User: The target is ubiquitinyl hydrolase 1, from Rhabditomorpha. Its sequence: MYHERQSRQMCLVHALNALFQKPHFTSESLDEICYSLNESRWFNPHRSMLGLGNYDANVLMSALAMYDYQVSKQNLVRLMERICFENIDALIVNIPSKNYIPFWKGRHWYTVLRQDNNRYFNLDSKLDEPEEITDIVGYCRSLLSKTADSNQIFLVGKGDSSRFVSAE
The first parent, an 85-residue minibinder: MTVRIRQVGSSQVRTVDLREGSSRTVRFRDLDGEEVTVTIQYGPRDVVFVWFEEEDVTTIFVVNRRKYPRFSVNFDFQRYEIEFR

Predicted structure:
Amino acid sequence: MYHERQSRQMCLVHALNALFQKPHFTSESLDEICYSLNESRWFNPHRSMLGLGNYDANVLMSALAMYDYQVSKQNLVRLMERICFENIDALIVNIPSKNYIPFWKGRHWYTVLRQDNNRYFNLDSKLDEPEEITDIVGYCRSLLSKTADSNQIFLVGKGDSSRFVSAE
Amino acid sequence: MTVRIRQVGSSQVRTVDLREGSSRTVRFRDLDGEEVTVTIQYGPRDVVFVWFEEEDVTTIFVVNRRKYPRFSVNFDFQRYEIEFR
């Protein structure tokens, strides 16, 4: 199982490479995607972009869509019991990062990957090695219950994204 | 690009034309008669954002229109079929 350890603040690149299970993305390739989004000016500044209010999420989701993934951000607090974990390939998680600079707050991105045996592994670049998550529902519920920081979970998979969260 | 959106189980269908870099919003009525808005944002490299919104609830789907020329989503207990032409 491919896992990158973070040596610097490149967590978005590491999260994408964890999903792809190879060193596919670089800071340069993400910069190209970012430039393409800015050049087109397709984001309406008067609407919440992806519901996240930050540019990194737009780059992430656009990169994944370019490589045949469907990505959805839904209100998982309300929908936890309806998540069809067997139909998604990964969760991409966004949480507050500890500051390296006293006055600046950042975001940290990481991937939780589903393996063939329906086991989930935290591939966070800050970990020394992959960490299995034995209770994926409890993990997600715990992550989203922290009210002091706005944690976000993105559902990622191939195939129809209507399969990620059931209607019932 | 032409986008067709059908609310499954009703007669409601919306069709819009988009050029790259633009967006369009269409409206549906859910089972309770409440308004559901759907915004389609046509980005570069065939990336399309489909943004469902009802009052304070939002759900966003992002797809490549060439790879997923047809797909379904579930929003607020209703299924929607989306086609890019």
Every structure and binding effect discussed here is computed; the effects are plausible, but they are predictions, not measurements.
The first mutant combines W51Y, in the binder's strand 5, with F77Q, in a loop. How does it compare with the parent?

Expert: It ranks higher, so both substitutions are carried forward. The starting design has no settled pose on the target, which leaves no old contacts to compare. In the mutant, Y51 packs against the target's R47, while Q77 only grazes R82 and A167. Tyrosine may suit a polar neighborhood better than tryptophan, but the two changes came together and neither can be credited alone.

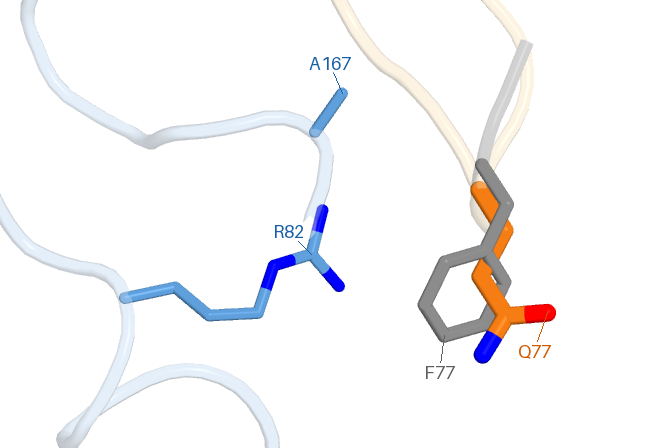
F77Q in the binder, with the old side chain in gray, the new one in orange and the target's R82 and A167 in blue. The close-ups each come from a single predicted structure, whose polar contacts are dashed; the discussion ignores those that don't recur across predictions.

User: Next is G43L, in strand 4. What does a larger side chain do there?

Expert: Predicted affinity goes up, and L43 joins the parent. G43 has only a slight contact with the target's W42, whereas L43 packs against it. Elsewhere, the binder's T58 gains packing on M49, T39 loses its hydrogen bond and packing with R47, and Q41 loses a hydrogen bond to W42's backbone. The added nonpolar surface probably outweighs those polar losses.

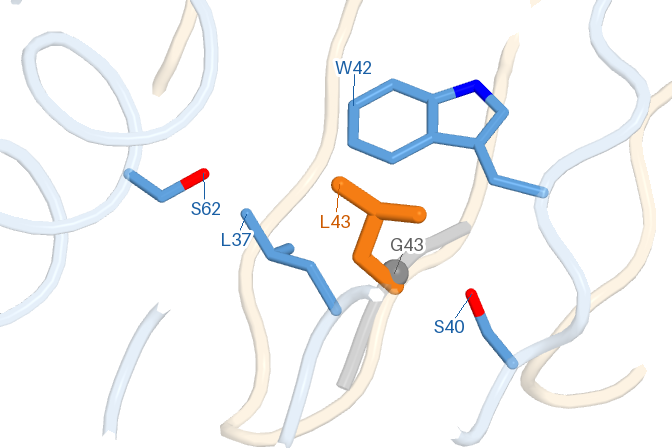
G43L in the binder, beside the target's L37, S40, W42 and S62.

User: Now four at once: Q41S in strand 4, I60F in strand 6, K67D in a loop and F71Y in strand 7.

Expert: By the model, this mutant is far less likely to bind, and the parent stays. It has no settled pose, so its new contacts can't be read. In the parent, I60 packs on the target's L50 and M61 and pairs backbone to backbone with K73. K67 packs on D68, while Q41 and F71 make only light contacts. K67D would put a negative charge near D68, a likely source of repulsion, but its share of the loss can't be separated from the others'.

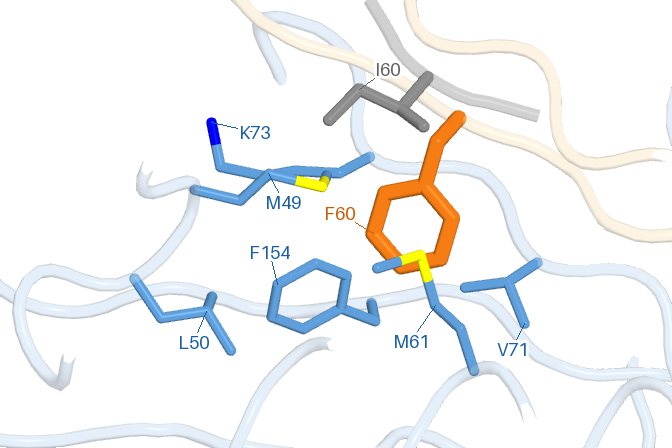
I60F in the binder, near the target's M49, L50, M61, V71, K73 and F154.

User: What about Y51S in strand 5 with N64Y in strand 6?

Expert: Computed binding drops a long way, and neither substitution is kept. The parent's Y51 hydrogen-bonds to the target's N44 and packs on H46; N64 lightly touches A65 and M66. The mutant loses its defined pose. Serine is probably too small to replace the tyrosine ring's packing, though N64Y may be equally to blame.

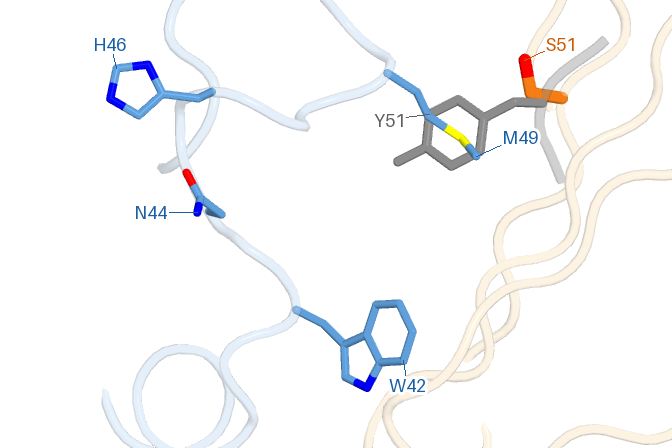
Y51S in the binder, facing the target's W42, N44, H46 and M49.

User: F61Y, in strand 6, adds just one hydroxyl. Does the model tolerate it?

Expert: No, it ranks far lower, and F61 stays. In the parent, F61 packs on the target's S72, Q74 and S161; with Y61 the model finds no settled pose. As the only substitution, it carries the whole effect. The contacts don't explain it, since those neighbors are themselves polar.

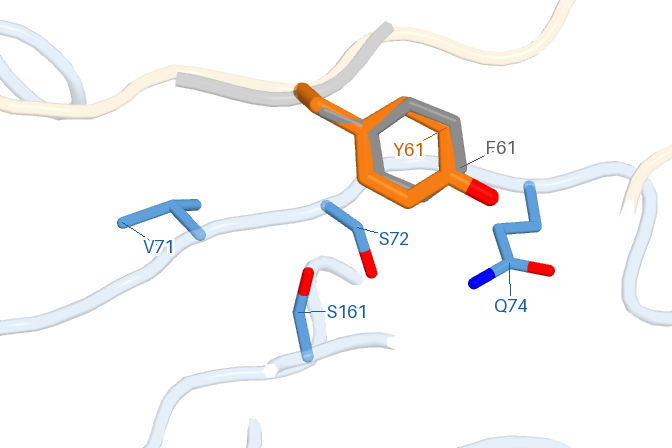
F61Y in the binder, with the target's V71, S72, Q74 and S161.

User: Back at position 43, would L43F extend the nonpolar contact?

Expert: Predicted affinity is lower, so the parent keeps L43. The new phenylalanine packs on the target's L37 instead of W42, and the binder's T58 loses its packing on M49. The bulkier ring probably trades one nonpolar contact for another rather than adding to the first.

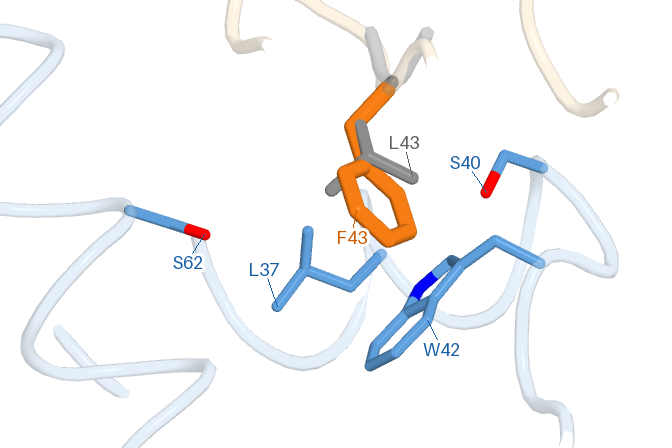
L43F in the binder, among the target's L37, S40, W42 and S62.

User: The next mutant has F49Y, Y51H and E53V, all in strand 5, plus V63S in strand 6.

Expert: It ranks lower, and all four are dropped. There are gains: Y49 hydrogen-bonds to the target's N58, including its backbone, and to S62, and S63 adds a hydrogen bond to Q70 while still packing there. But Y49 no longer packs on M61, and H51 and V53 have no steady target contact. Their parents, Y51 and E53, hydrogen-bond to N44 and H46 respectively, and both pack on H46. T58 also loses M49. The lost contacts around H46 may outweigh the new bonds, but the four effects can't be separated.

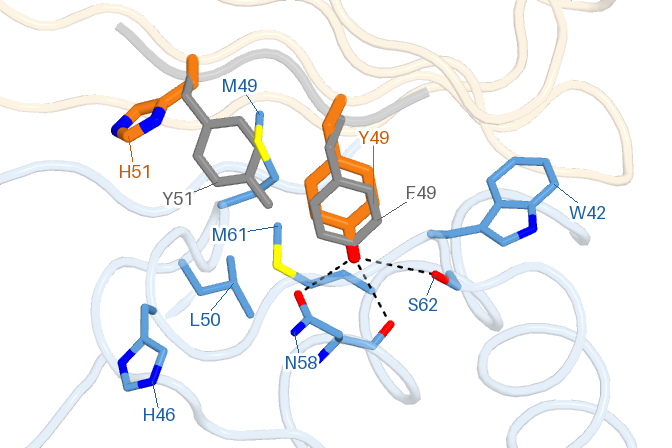
F49Y and Y51H in the binder, near the target's W42, H46, M49, L50, N58, M61 and S62.

User: Does F71Q, in strand 7, make better use of its polar surroundings?

Expert: It does form hydrogen bonds, yet computed binding goes down and F71 remains. F71 only brushes the target's Q70, D160 and S161, while Q71 bonds to Q70 and to S161's backbone. The binder's V62 also gains packing on A65 and V71, and S72's backbone gains a bond to S161. Against that, T58 loses M49, F61 loses Q74, and Y68 loses a hydrogen bond to G159's backbone. Those losses nearby may cost more than the new bonds return.

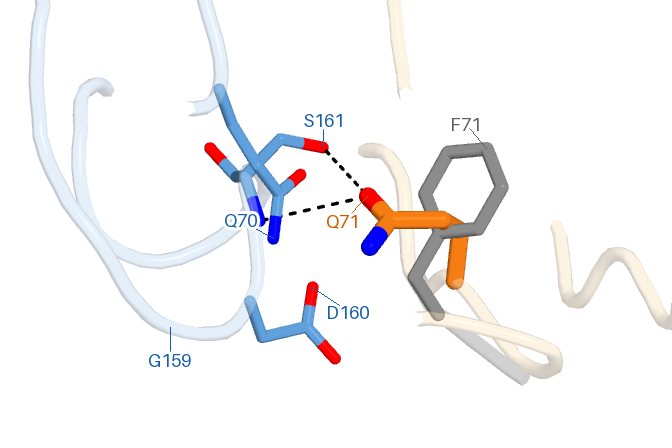
F71Q in the binder, with the target's Q70, G159, D160 and S161.

User: And Q41N in strand 4 with S72D in strand 7?

Expert: This pair is less likely to bind, by the model, so the parent is unchanged. N41 touches the target's R41, W42 and F43 as lightly as Q41 touches W42 and N44. S72 changes more: its backbone bonds to D160 and pairs with S162's backbone, but D72 retains only weak contacts with those residues. Negative charge beside D160 is a plausible cause, although Q41N was present too.

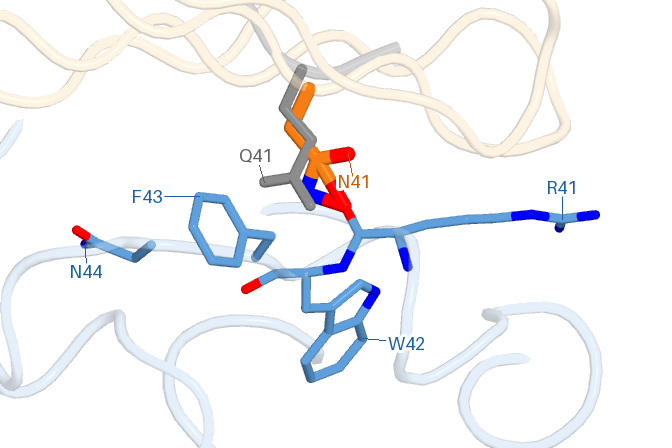
Q41N in the binder, close to the target's R41, W42, F43 and N44.

User: Another set of four: L43I in strand 4, Y51F in strand 5, I60E in strand 6 and R79K in strand 8.

Expert: Predicted affinity is far lower, and none is carried forward. The parent has L43 on the target's W42, Y51 bonded to N44 and packed on H46, I60 against L50 and M61, and R79 lightly touching D160 and S162. The mutant has no settled pose. I60E puts a charged side chain where a nonpolar one packs, which probably hurts, but the blame can't be divided.

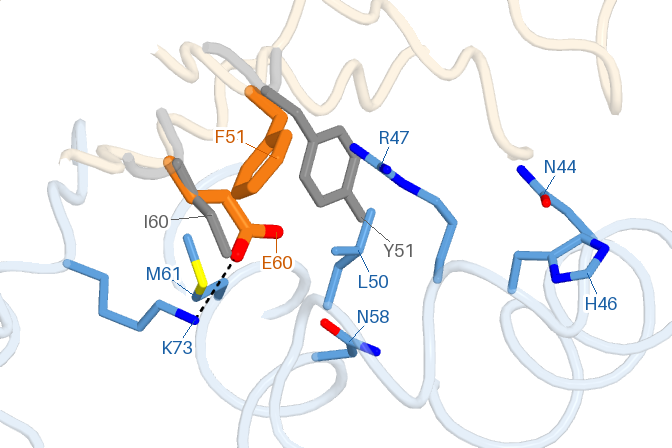
I60E and Y51F in the binder, near the target's N44, H46, R47, L50, N58, M61 and K73.

User: Q77F puts the starting design's phenylalanine back in its loop. What happens in the present parent?

Expert: It ranks higher, and F77 is carried forward. Q77 only grazes the target's R82, while F77 packs on both L79 and R82. The binder's S72 also gains hydrogen bonds to D160 and S162. The larger nonpolar surface likely helps. It also suggests that removing F77 was not what improved the very first mutant.

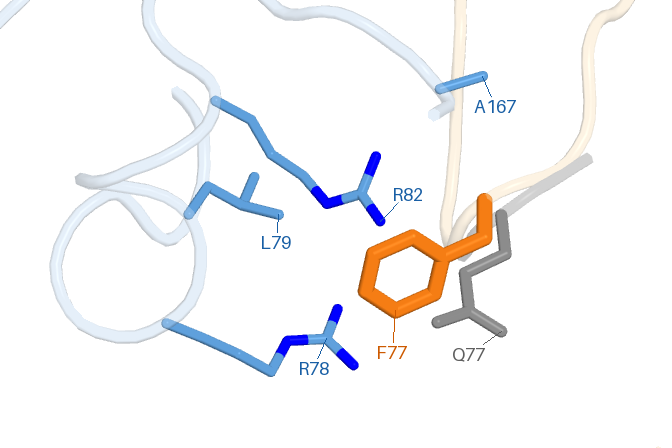
Q77F in the binder, beside the target's R78, L79, R82 and A167.

User: Now I60L in strand 6, Y68I in a loop, S72V in strand 7 and F77Y in a loop.

Expert: The model ranks this mutant far lower, so the parent stands. Its Y68 hydrogen-bonds to the backbones of the target's D68 and G159 and packs on D68, Q70 and G159. S72 bonds to D160 and S162 through both side chain and backbone, I60 pairs with K73's backbone, and F77 packs on L79 and R82. The mutant has no settled pose. Isoleucine and valine side chains can't hydrogen-bond, a likely part of the loss, but no single substitution is isolated.

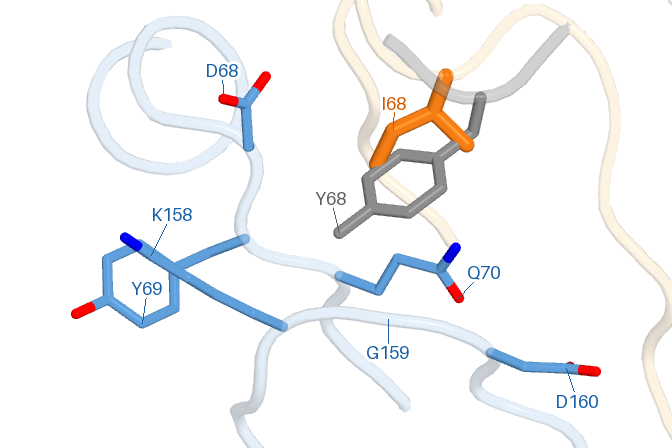
Y68I in the binder, around the target's D68, Y69, Q70, K158, G159 and D160.

User: How about G21A in strand 3, I60L and V63A in strand 6, and K67E in a loop?

Expert: Computed binding falls far below the parent's, and all four are left out. Many contacts survive: L60 still pairs with K73's backbone and packs on the target's L50, A63 still packs on Q70, and A21 and P44 both gain packing on S40. However, S72 loses its side-chain bonds to D160 and S162, and E67 sits close to D68. That like charge is a probable penalty, though not an isolated one.

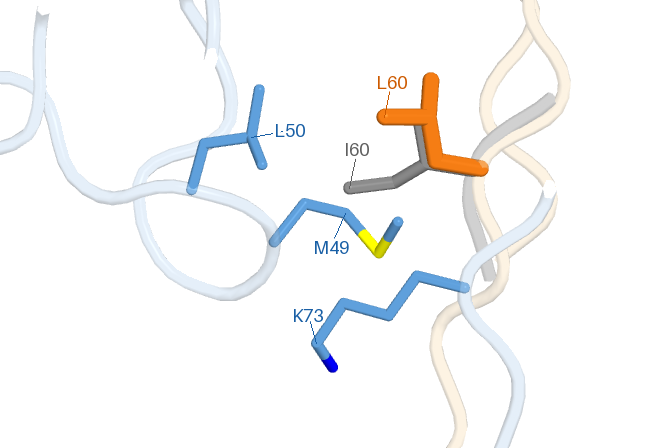
I60L in the binder, against the target's M49, L50 and K73.

User: N74H, in strand 7, comes alone. Can histidine stand in for asparagine?

Expert: Not by this prediction: it is far less likely to bind, and N74 is retained. N74 hydrogen-bonds to the backbones of the target's S162 and V165 and packs on S162 and A167. H74 keeps only the packing on A167. F61 also loses S161, and S72 loses its side-chain bonds to D160 and S162. Histidine's different size and shape probably disturb this polar network.

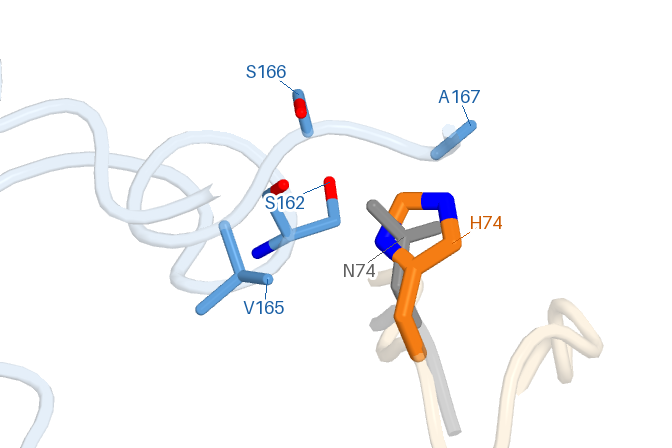
N74H in the binder, with the target's S162, V165, S166 and A167.

User: K67S, in the loop, removes a positive charge near the target's D68. Is that costly?

Expert: The mutant ranks higher, and S67 enters the parent. K67 packs on D68; S67 still does, and adds a hydrogen bond to it. A small, uncharged polar side chain seems to suit this spot.

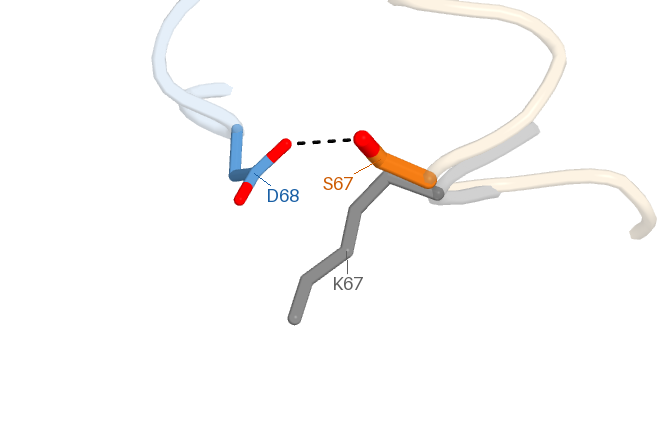
K67S in the binder, next to the target's D68.

User: This mutant has V16A in strand 2, R45Y in a loop, D46G in strand 5 and T59S in strand 6.

Expert: Predicted affinity is higher, and all four are carried forward. R45 hydrogen-bonds to the target's S36 and packs on S36, L37 and M66; Y45 gives up the bond and L37 but still packs on S36 and M66. S59 keeps T59's packing on Q74, and positions 16 and 46 have no steady target contact before or after. N64 gains a hydrogen bond to A65's backbone, while V47 loses M66. The contacts don't clearly explain the gain, and none of the four can claim it.

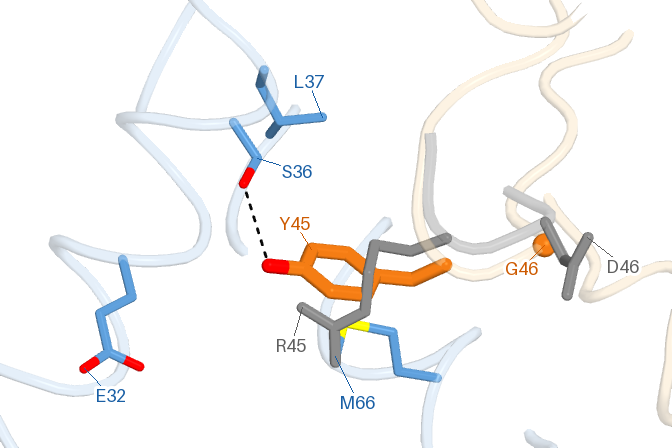
R45Y and D46G in the binder, near the target's E32, S36, L37 and M66.

User: Which design is best overall, and what does this target want from a binder?

Expert: The last mutant is the best, and it ranks far higher than the starting design. Its sequence: MTVRIRQVGSSQVRTADLREGSSRTVRFRDLDGEEVTVTIQYLPYGVVFVYFEEEDVTSIFVVNRRSYPRFSVNFDFQRYEIEFR

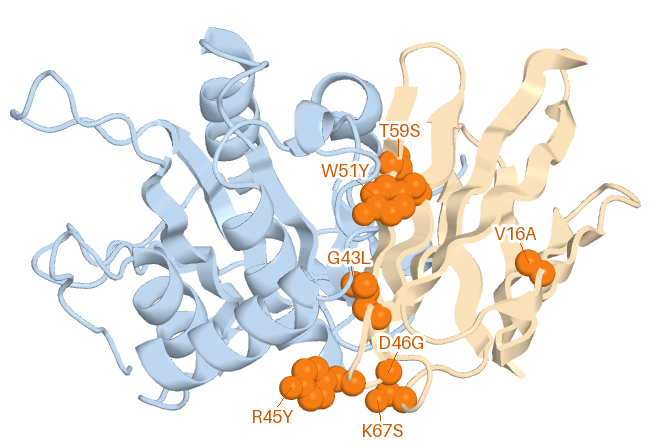
The whole final complex, with the target in pale blue, the binder in pale orange and the side chains that differ from the start as orange spheres.

The predictions favor a nonpolar patch joined to a precise polar edge. For the patch, use leucine at 43, facing the target's L37 and F43; phenylalanine ranks lower there. Keep F49 against F43, N58 and M61, and F61 against S72, Q74 and S161, where even tyrosine ranks far lower. F77 is favored over glutamine beside R82. I60 is best left alone, since every mutant changing it ranks far lower, though always with other substitutions.

Along the edge, keep Y68 and S72 for their hydrogen bonds around D68, G159, D160 and S162, and N74 for the backbones of S162 and V165. At 67, serine suits D68; avoid acids there and at 72, a caution drawn from combined mutants. F71 is favored over glutamine, even though glutamine makes more hydrogen bonds.

Two tyrosines are less certain. Y45 packs on S36 and M66 but arrived with three other changes. Y51 outlasts serine, histidine and phenylalanine, each tried only in combination, yet it has no listed contact in the final model. Above all, a new hydrogen bond is not enough if it disturbs the packing and polar contacts already in place.